# Mutating a nanobody against a DUF2285 domain-containing protein

The target is a DUF2285 domain-containing protein from Sphingomonadaceae.

Target sequence: MPCTVFEVRRLAPEASVATRYDQQHFVTYARLLSAERAGADWREAASSILLCDVDRDPDGSRQCWESHLARAHWVVGA

Starting nanobody, numbered sequentially rather than by an antibody scheme: EVQLVESGGGLVQAGGSLRLSCVASGITISDSLLAWYRQPPGNERDWVATISPRGIFYADSVKGRFTVSRDNAKNTLYLQMNSLEPEDTATYYCWDIFRNIWGQGTLVTVSS

Modelled complex:
Amino acid sequence: MPCTVFEVRRLAPEASVATRYDQQHFVTYARLLSAERAGADWREAASSILLCDVDRDPDGSRQCWESHLARAHWVVGA
Amino acid sequence: EVQLVESGGGLVQAGGSLRLSCVASGITISDSLLAWYRQPPGNERDWVATISPRGIFYADSVKGRFTVSRDNAKNTLYLQMNSLEPEDTATYYCWDIFRNIWGQGTLVTVSS
Repeated sequence: MPCTVFEVRRLAPEASVATRYDQQHFVTYARLLSAERAGADWREAASSILLCDVDRDPDGSRQCWESHLARAHWVVGA
Repeated sequence: EVQLVESGGGLVQAGGSLRLSCVASGITISDSLLAWYRQPPGNERDWVATISPRGIFYADSVKGRFTVSRDNAKNTLYLQMNSLEPEDTATYYCWDIFRNIWGQGTLVTVSS
């Protein structure tokens, strides 16, 4: 299985169709949704799944987490 | 516990069609993020298509020729492959992205 770590942007796409970025990050989206269902703290999800430096940039990390989680929900239709 | 089993592969002439099946157990496919990938001989696995409750997404190389569908009553994901080309020769896998579980694959050989 090819396993390339794709770069996480600060903001996920807002397009009305799936993008190449989405295709590259379906696993990331699934992990975010699983963490949400498990009640995980957003700081833990941002740092471990999105690889954000929450301590250095808490506002940017929150924005990154929110945008990607919203996109994950859009992709799965929830 | 969670299992995905692909079937329907075989030898087909260029221009022909095949339908692959992926039977799931231990999950409900209507609530899952599932994908088809393929691995050509001697190459890495390539994305083919993804199905979610939101919709179905295809790689450019297969768009218009391949169609994904599902039968929720049978808990089965299908890949209808039309206008097959020798470059479509590969082992085809279904993948549960949420659980990171792969099927064993089914071989499709397209002869010219």

Every structure and every change in binding described here is a computational prediction, unconfirmed by measurement.

1. The first mutant combines T50Q and R54P in the binder's CDR2 with F98T and N100Q in CDR3. The starting design cannot be placed reliably on the target, so its contacts are unknown. Would you keep this mutant or drop it? Prediction: Drop it; modelled binding suffers. Its position is also uncertain, so no contact explains the loss, and the starting design remains the current lead.

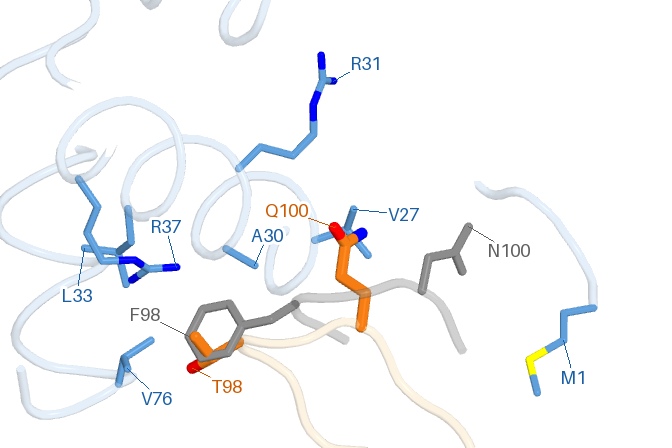
F98T and N100Q near target Val27, Ala30, Leu33 and Val76, with old side chains gray, new ones orange and target residues blue. Here and below, any dashes link polar atoms that lie close in one sampled model; the text goes by what most predictions agree on, which may be fewer bonds.

2. L33Y replaces a CDR1 leucine, whose partners are unknown, with a larger aromatic residue. Could you tell me whether it improves affinity? Prediction: No, predicted affinity drops. There is still no dependable binding arrangement from which to infer a reason.

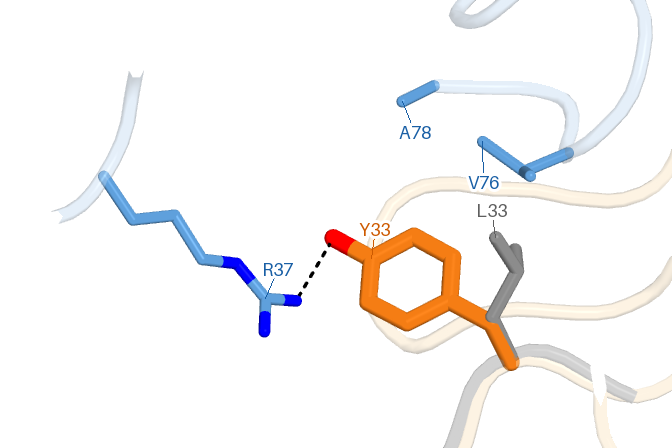
L33Y near target Arg37, Val76 and Ala78, with the old binder laid onto the new pose.

3. L33E, R54N, F57L and F98M alter all three CDRs, at positions with no established contacts. Where does this mutant stand relative to the current lead? Prediction: Behind it in computed binding. The complex remains poorly defined, and no single mutation can be blamed.

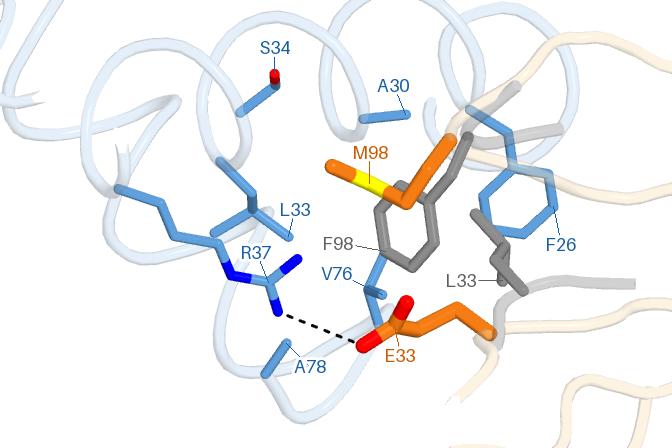
F98M and L33E with target Phe26, Ala30, Leu33, Arg37 and Val76.

4. F98L exchanges the CDR3 phenylalanine, whose contacts are unknown, for leucine. Would the complex be more or less stable? Prediction: Much more stable in the model, making this the current lead. The binder now has a defined position, with its Leu98 against target Ala30 and Val76. A smaller aliphatic side chain probably fits this nonpolar patch better than a rigid ring.

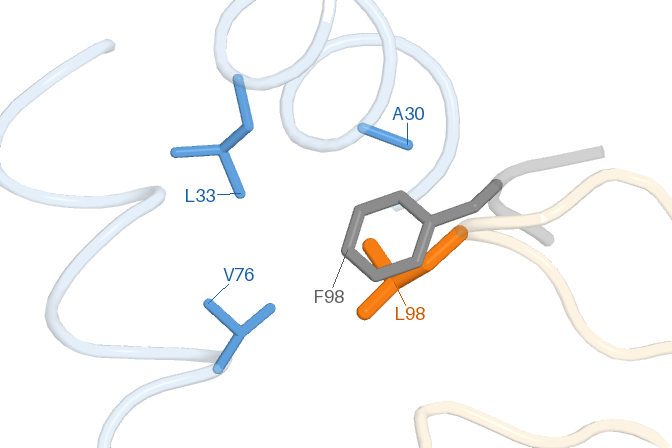
F98L with target Ala30, Leu33 and Val76.

5. G55A adds a methyl group to a CDR2 glycine that has no consistent target contact. How would you characterise its effect on binding? Prediction: Strongly favourable; computed binding improves greatly, and the mutation is carried forward. Ala55 only grazes target Ala18 and Val75, but binder Ser52 gains a hydrogen bond to the target's Val75 backbone, and framework Trp47 meets target Phe26. Binder Phe57 trades target Thr19 and Phe26 for Asp22. Alanine may restrict the loop's flexibility and so position its neighbours.

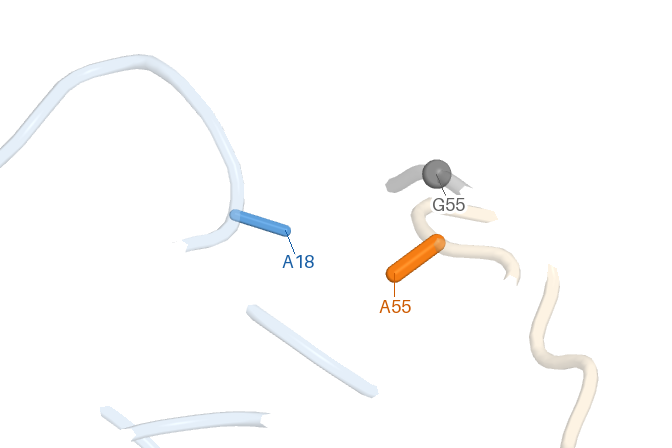
G55A beside target Ala18.

6. W95I shrinks a CDR3 tryptophan that rests against target Met1, Pro2 and Val27. Would you keep it or drop it? Prediction: Drop it; predicted binding suffers badly. Ile95 makes no lasting target contact, and binder Leu33, Tyr37 and Ile97 lose target Phe26, Pro2 and Ala30, respectively. The broad indole ring seems both to reach the target and to support the surrounding interface.

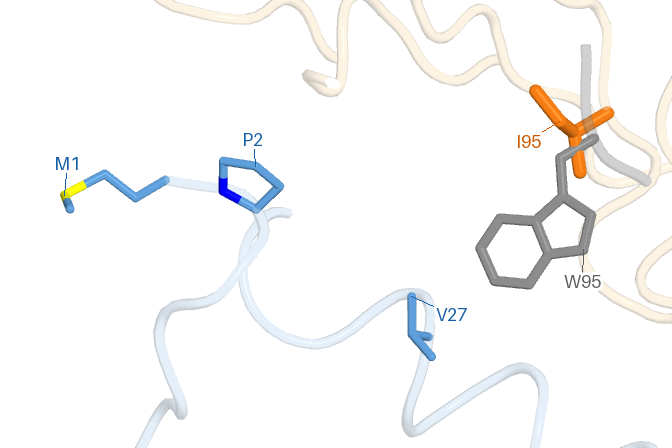
W95I with target Met1, Pro2 and Val27.

7. D31E, L33I, F57I and L98I come together. Binder Asp31 brushes target Val76, binder Leu33 touches target Phe26, and binder Phe57 covers target Ala18, Asp22 and Gln23. Binder Leu98 contacts target Ala30, Leu33 and Val76, with a backbone hydrogen bond to Ser34. Do these mutations improve affinity? Prediction: No, expected affinity drops sharply. The binder no longer has a reliable placement. Isoleucine branches next to the backbone and may fit poorly despite being hydrophobic, but the individual effects cannot be separated.

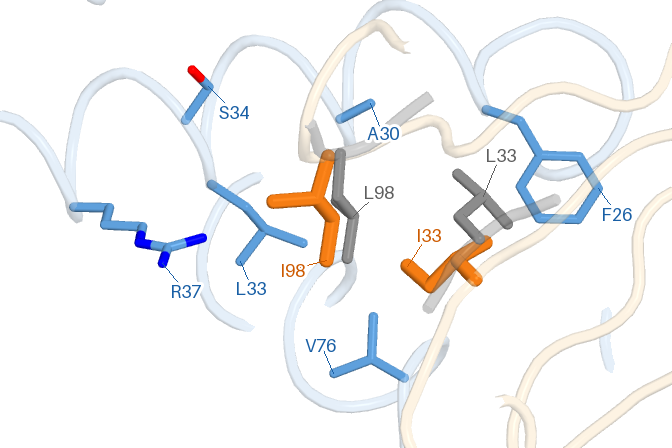
L98I and L33I with target Phe26, Ala30, Leu33, Ser34 and Val76.

8. P53K replaces a CDR2 proline lying against target Val76. Where does this mutant stand against the current lead? Prediction: Ahead in modelled binding, so it takes over. Lys53 forms a backbone-to-backbone hydrogen bond with target Val76 and touches Gly77. Binder Leu33 and Ser52 also reach Val76, and binder Phe57 regains target Phe26. Proline constrains the backbone and lacks an amide hydrogen, so its removal may matter more than lysine's charge.

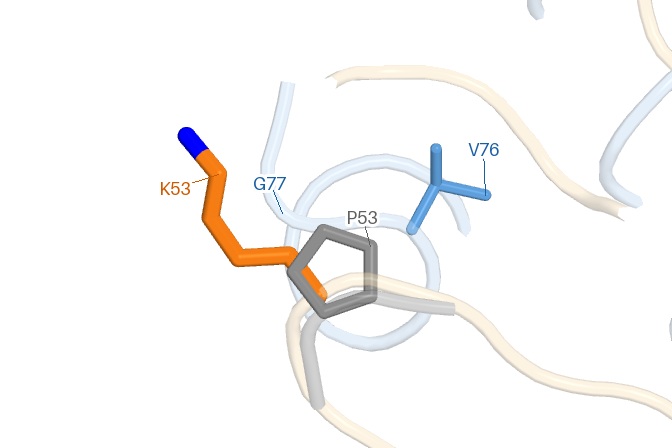
P53K with target Val76 and Gly77.

9. This mutant carries S32T, L33M, R54N and I97A. Binder Ser32 skims target Val76, and binder Leu33 contacts target Phe26 and Val76. Binder Arg54 lies against target Trp74 and Val75, hydrogen bonding to the Trp74 backbone, while binder Ile97 touches target Phe26, Val27 and Ala30. Would the complex be more or less stable? Prediction: More stable by computation, and all four mutations join the current lead. Met33 adds target Ala30, and Asn54 keeps arginine's contacts while adding a main-chain hydrogen bond with Val75. Thr32 still skims Val76, Ala97 only brushes target Ala30 and Ser34, and binder Arg99 comes near target Arg37. The added packing and hydrogen bond may outweigh the lost contacts, though no one mutation can take the credit.

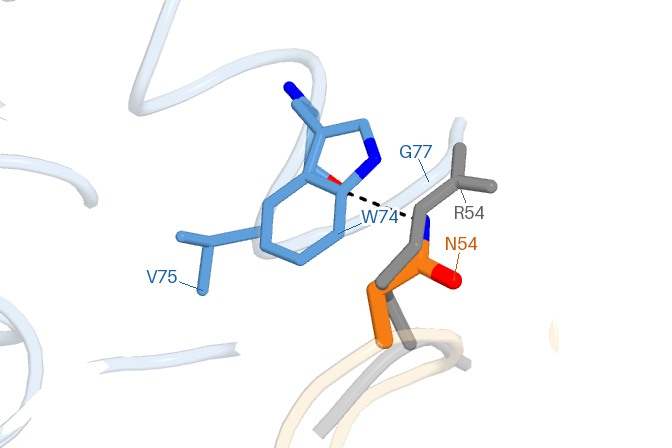
R54N with target Trp74, Val75 and Gly77.

10. S52A removes the hydroxyl from a CDR2 serine that hydrogen bonds to the target's Val75 backbone and touches Val76. What is its effect on binding? Prediction: Neutral; modelled binding is about the same, and Ser52 stays. Ala52 sits against Val75, and the backbone hydrogen bond of binder Lys53 moves from Val76 to Val75. That rearrangement may compensate for the missing hydroxyl.

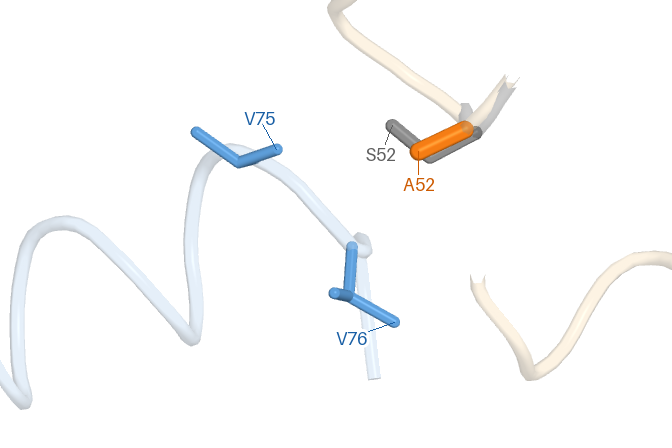
S52A with target Val75 and Val76.

11. T50D puts a negative charge in place of a CDR2 threonine that touches target Phe26. Would you keep it or drop it? Prediction: Either way; computed binding hardly shifts, and the current lead retains Thr50. Asp50 still touches Phe26. Binder Trp47 loses that ring, binder Ser52 trades target Val76 for Phe26 and Val75, and binder Lys53 loses its hydrogen bond with Val76. The gains and losses appear to balance around a side chain of similar size.

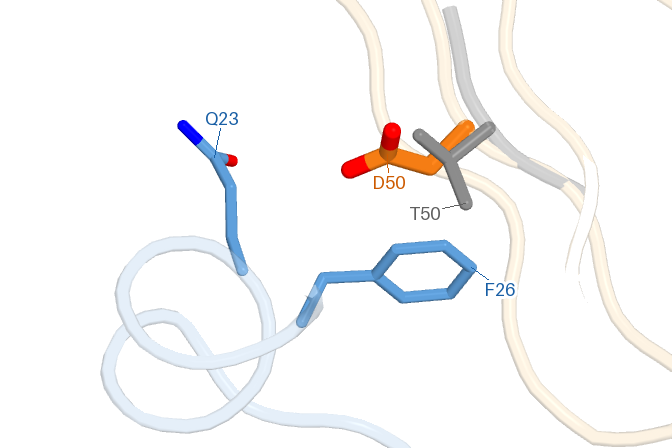
T50D with target Gln23 and Phe26.

12. D31Y, S52T, A55D and R99Y are combined. Binder Asp31 lightly touches target Val76 and Ala78, as binder Ala55 does target Ala18 and Val75. Binder Ser52 engages target Val75 and Val76, and binder Arg99 lies near target Arg37. Could you say whether affinity improves? Prediction: No, predicted affinity falls steeply. The binder shifts, leaving Tyr31 and Asp55 without steady partners, while Thr52 and Tyr99 only graze Val75 and Arg37, respectively. New contacts form with target Thr4, Phe26 and Val27, but binder Lys53 and Asn54 lose their hydrogen bonds to target Val76 and Trp74. A loosened CDR2 is a plausible cause, although the responsible mutation is unclear.

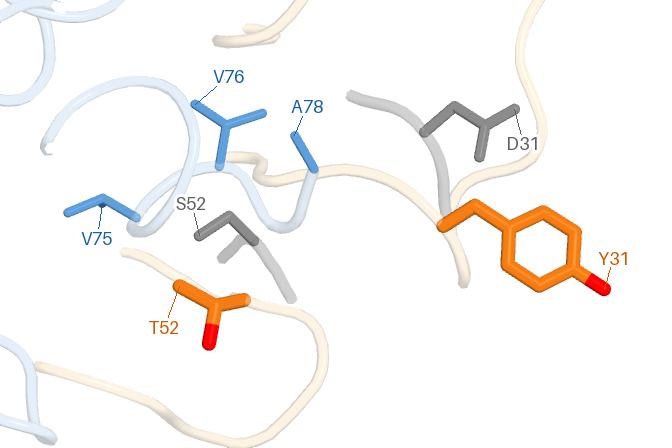
S52T and D31Y with target Val75, Val76 and Ala78.

13. T50W swaps the small threonine beside target Phe26 for tryptophan. Where does this mutant stand relative to the current lead? Prediction: Behind it in expected binding. Trp50 reaches target Gln23, Phe26 and Val27, and binder Met33 gains target Tyr29. Binder Trp47, Ser52 and Lys53 rearrange their contacts as they do with the neutral T50D, so those changes do not explain the decline. The large ring may crowd the interface even as it touches more of the target.

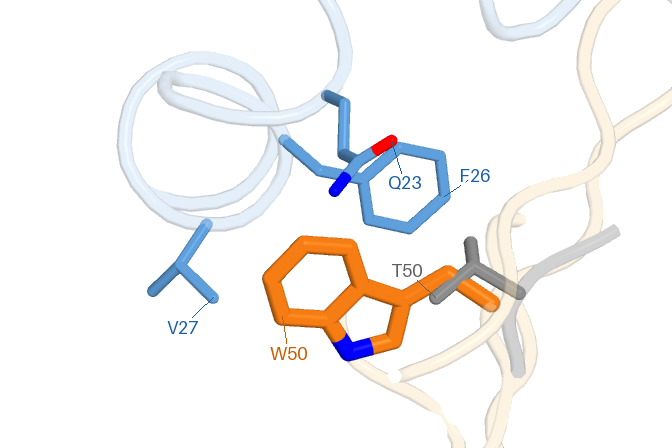
T50W with target Gln23, Phe26 and Val27.

14. R99Q removes a CDR3 positive charge close to the target's positive Arg37. Would the complex be more or less stable? Prediction: About equally stable in the model, so Arg99 remains. Gln99 makes only glancing contact with Arg37. Any repulsion between the arginines probably costs little, perhaps because water screens it.

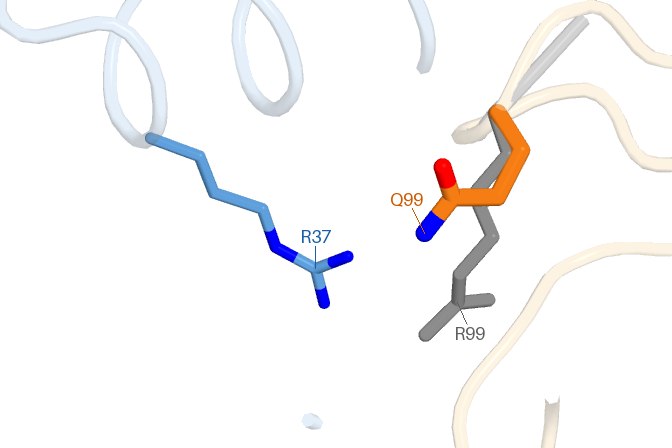
R99Q beside target Arg37.

15. F57Y adds a hydroxyl to the CDR2 ring that lies across target Ala18, Asp22, Gln23 and Phe26. How would you characterise its effect? Prediction: Strongly unfavourable; computed binding is far weaker. Tyr57 keeps the other partners but loses Phe26, while binder Ser52 loses its contact, and Lys53 its hydrogen bond, with target Val76. The hydroxyl may lack room or be costly to bury.

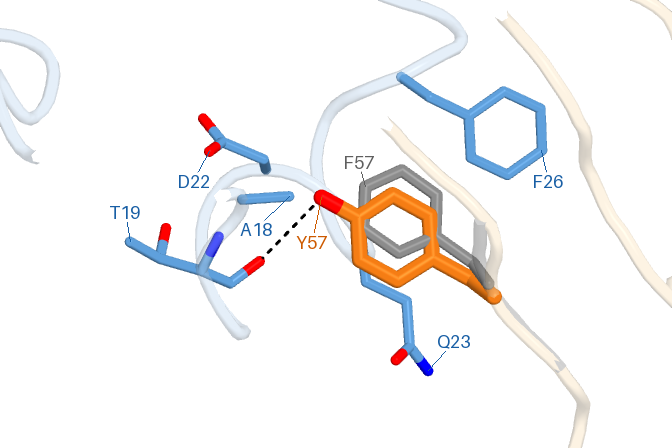
F57Y with target Ala18, Thr19, Asp22, Gln23 and Phe26.

16. M33I puts a branched side chain in place of the CDR1 methionine touching target Phe26, Ala30 and Val76. Would you keep it or drop it? Prediction: Either way; predicted binding is steady, and Met33 stays. Ile33 exchanges Ala30 for target Val75, and binder Ala35 gains Phe26, so alternative hydrophobic packing seems to suffice. The contacts lost with F57Y disappear here too, suggesting that they alone cannot explain that mutant's large decline.

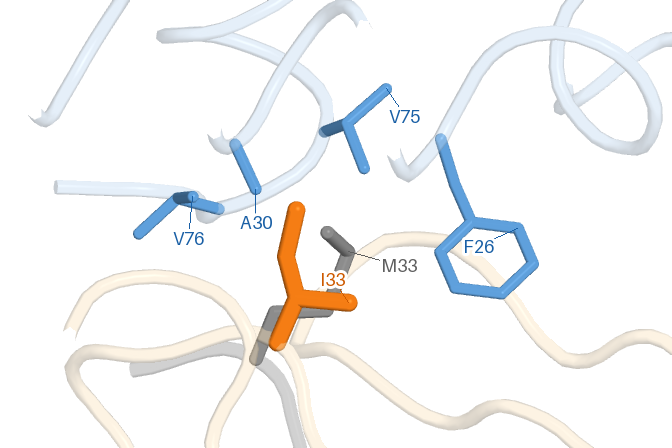
M33I with target Phe26, Ala30, Val75 and Val76.

17. S52V replaces the serine that bonds to the target's Val75 backbone and rests against Val76. Does it improve affinity? Prediction: No, modelled affinity drops a long way. Val52 touches Val75, but binder Lys53 loses its hydrogen bond with Val76, and binder Asn54 and Phe57 lose packing against target Val75 and Phe26, respectively. Since alanine is tolerated, branched bulk is a likelier problem than the missing hydroxyl. The combined mutant containing S52T is consistent with this reading.

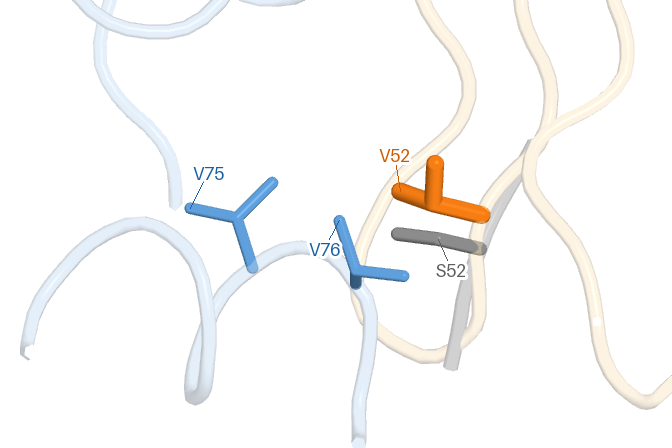
S52V with target Val75 and Val76.

18. A55I enlarges the CDR2 alanine that just reaches target Ala18 and Val75. Where does this mutant stand against the current lead? Prediction: Level with it in computed binding, so Ala55 is retained. Ile55 makes fuller contact with target Ala18, Trp74 and Val75, but binder Asn54 loses both its packing and its backbone hydrogen bond with Val75. The two effects probably cancel.

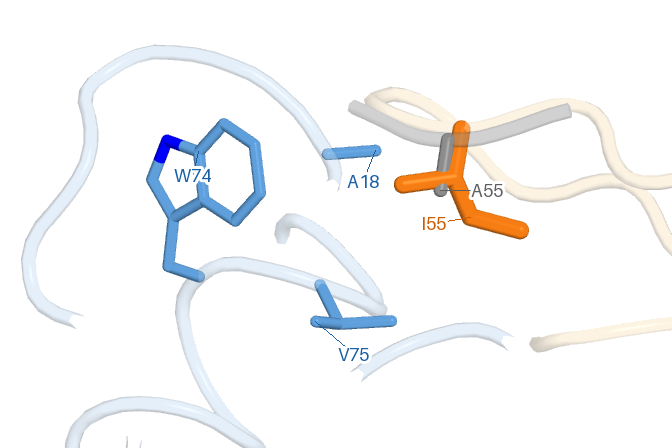
A55I with target Ala18, Trp74 and Val75.

The best design overall is mutant 9, which carries S32T, L33M, P53K, R54N, G55A, I97A and F98L. It is predicted to bind far better than the starting nanobody, through a confidently modelled interface.

Final sequence: EVQLVESGGGLVQAGGSLRLSCVASGITISDTMLAWYRQPPGNERDWVATISKNAIFYADSVKGRFTVSRDNAKNTLYLQMNSLEPEDTATYYCWDALRNIWGQGTLVTVSS

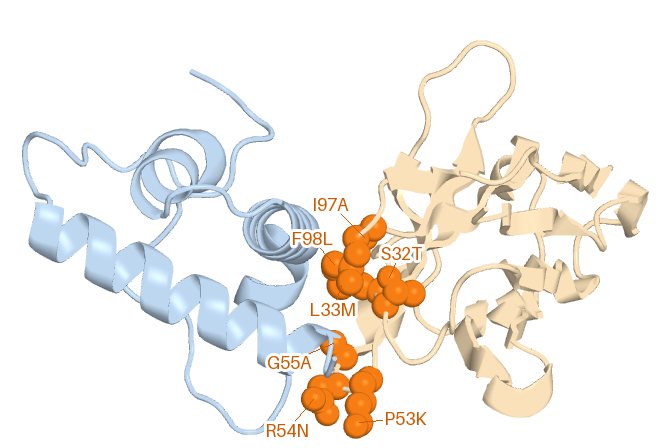
The whole final complex, with the target pale blue, the binder pale orange and side chains that differ from the start as orange spheres.

The predictions favour a binder that covers the target's helical surface around Phe26, Val27 and Ala30, together with nearby Val76, with well-fitted nonpolar side chains. In the binder, that means leucine at 98, tryptophan at 95, phenylalanine at 57 and methionine or isoleucine at 33, supported by framework Trp47.

They also favour a CDR2 that can hydrogen bond to the target backbone from Trp74 to Val76. This goes with a small serine or alanine at binder position 52, lysine rather than proline at 53, and alanine rather than glycine at 55, where isoleucine does about as well. Asparagine suits position 54, though its benefit is never tested alone.

The mutations to avoid, on these predictions, are those that put branched bulk at binder position 52, a large ring at 50 or a hydroxyl on the ring at 57, or that shrink Trp95 to isoleucine. Adding a negative charge at 50 or removing the positive one at 99 makes little computed difference, so at these sites fit appears to matter more than charge.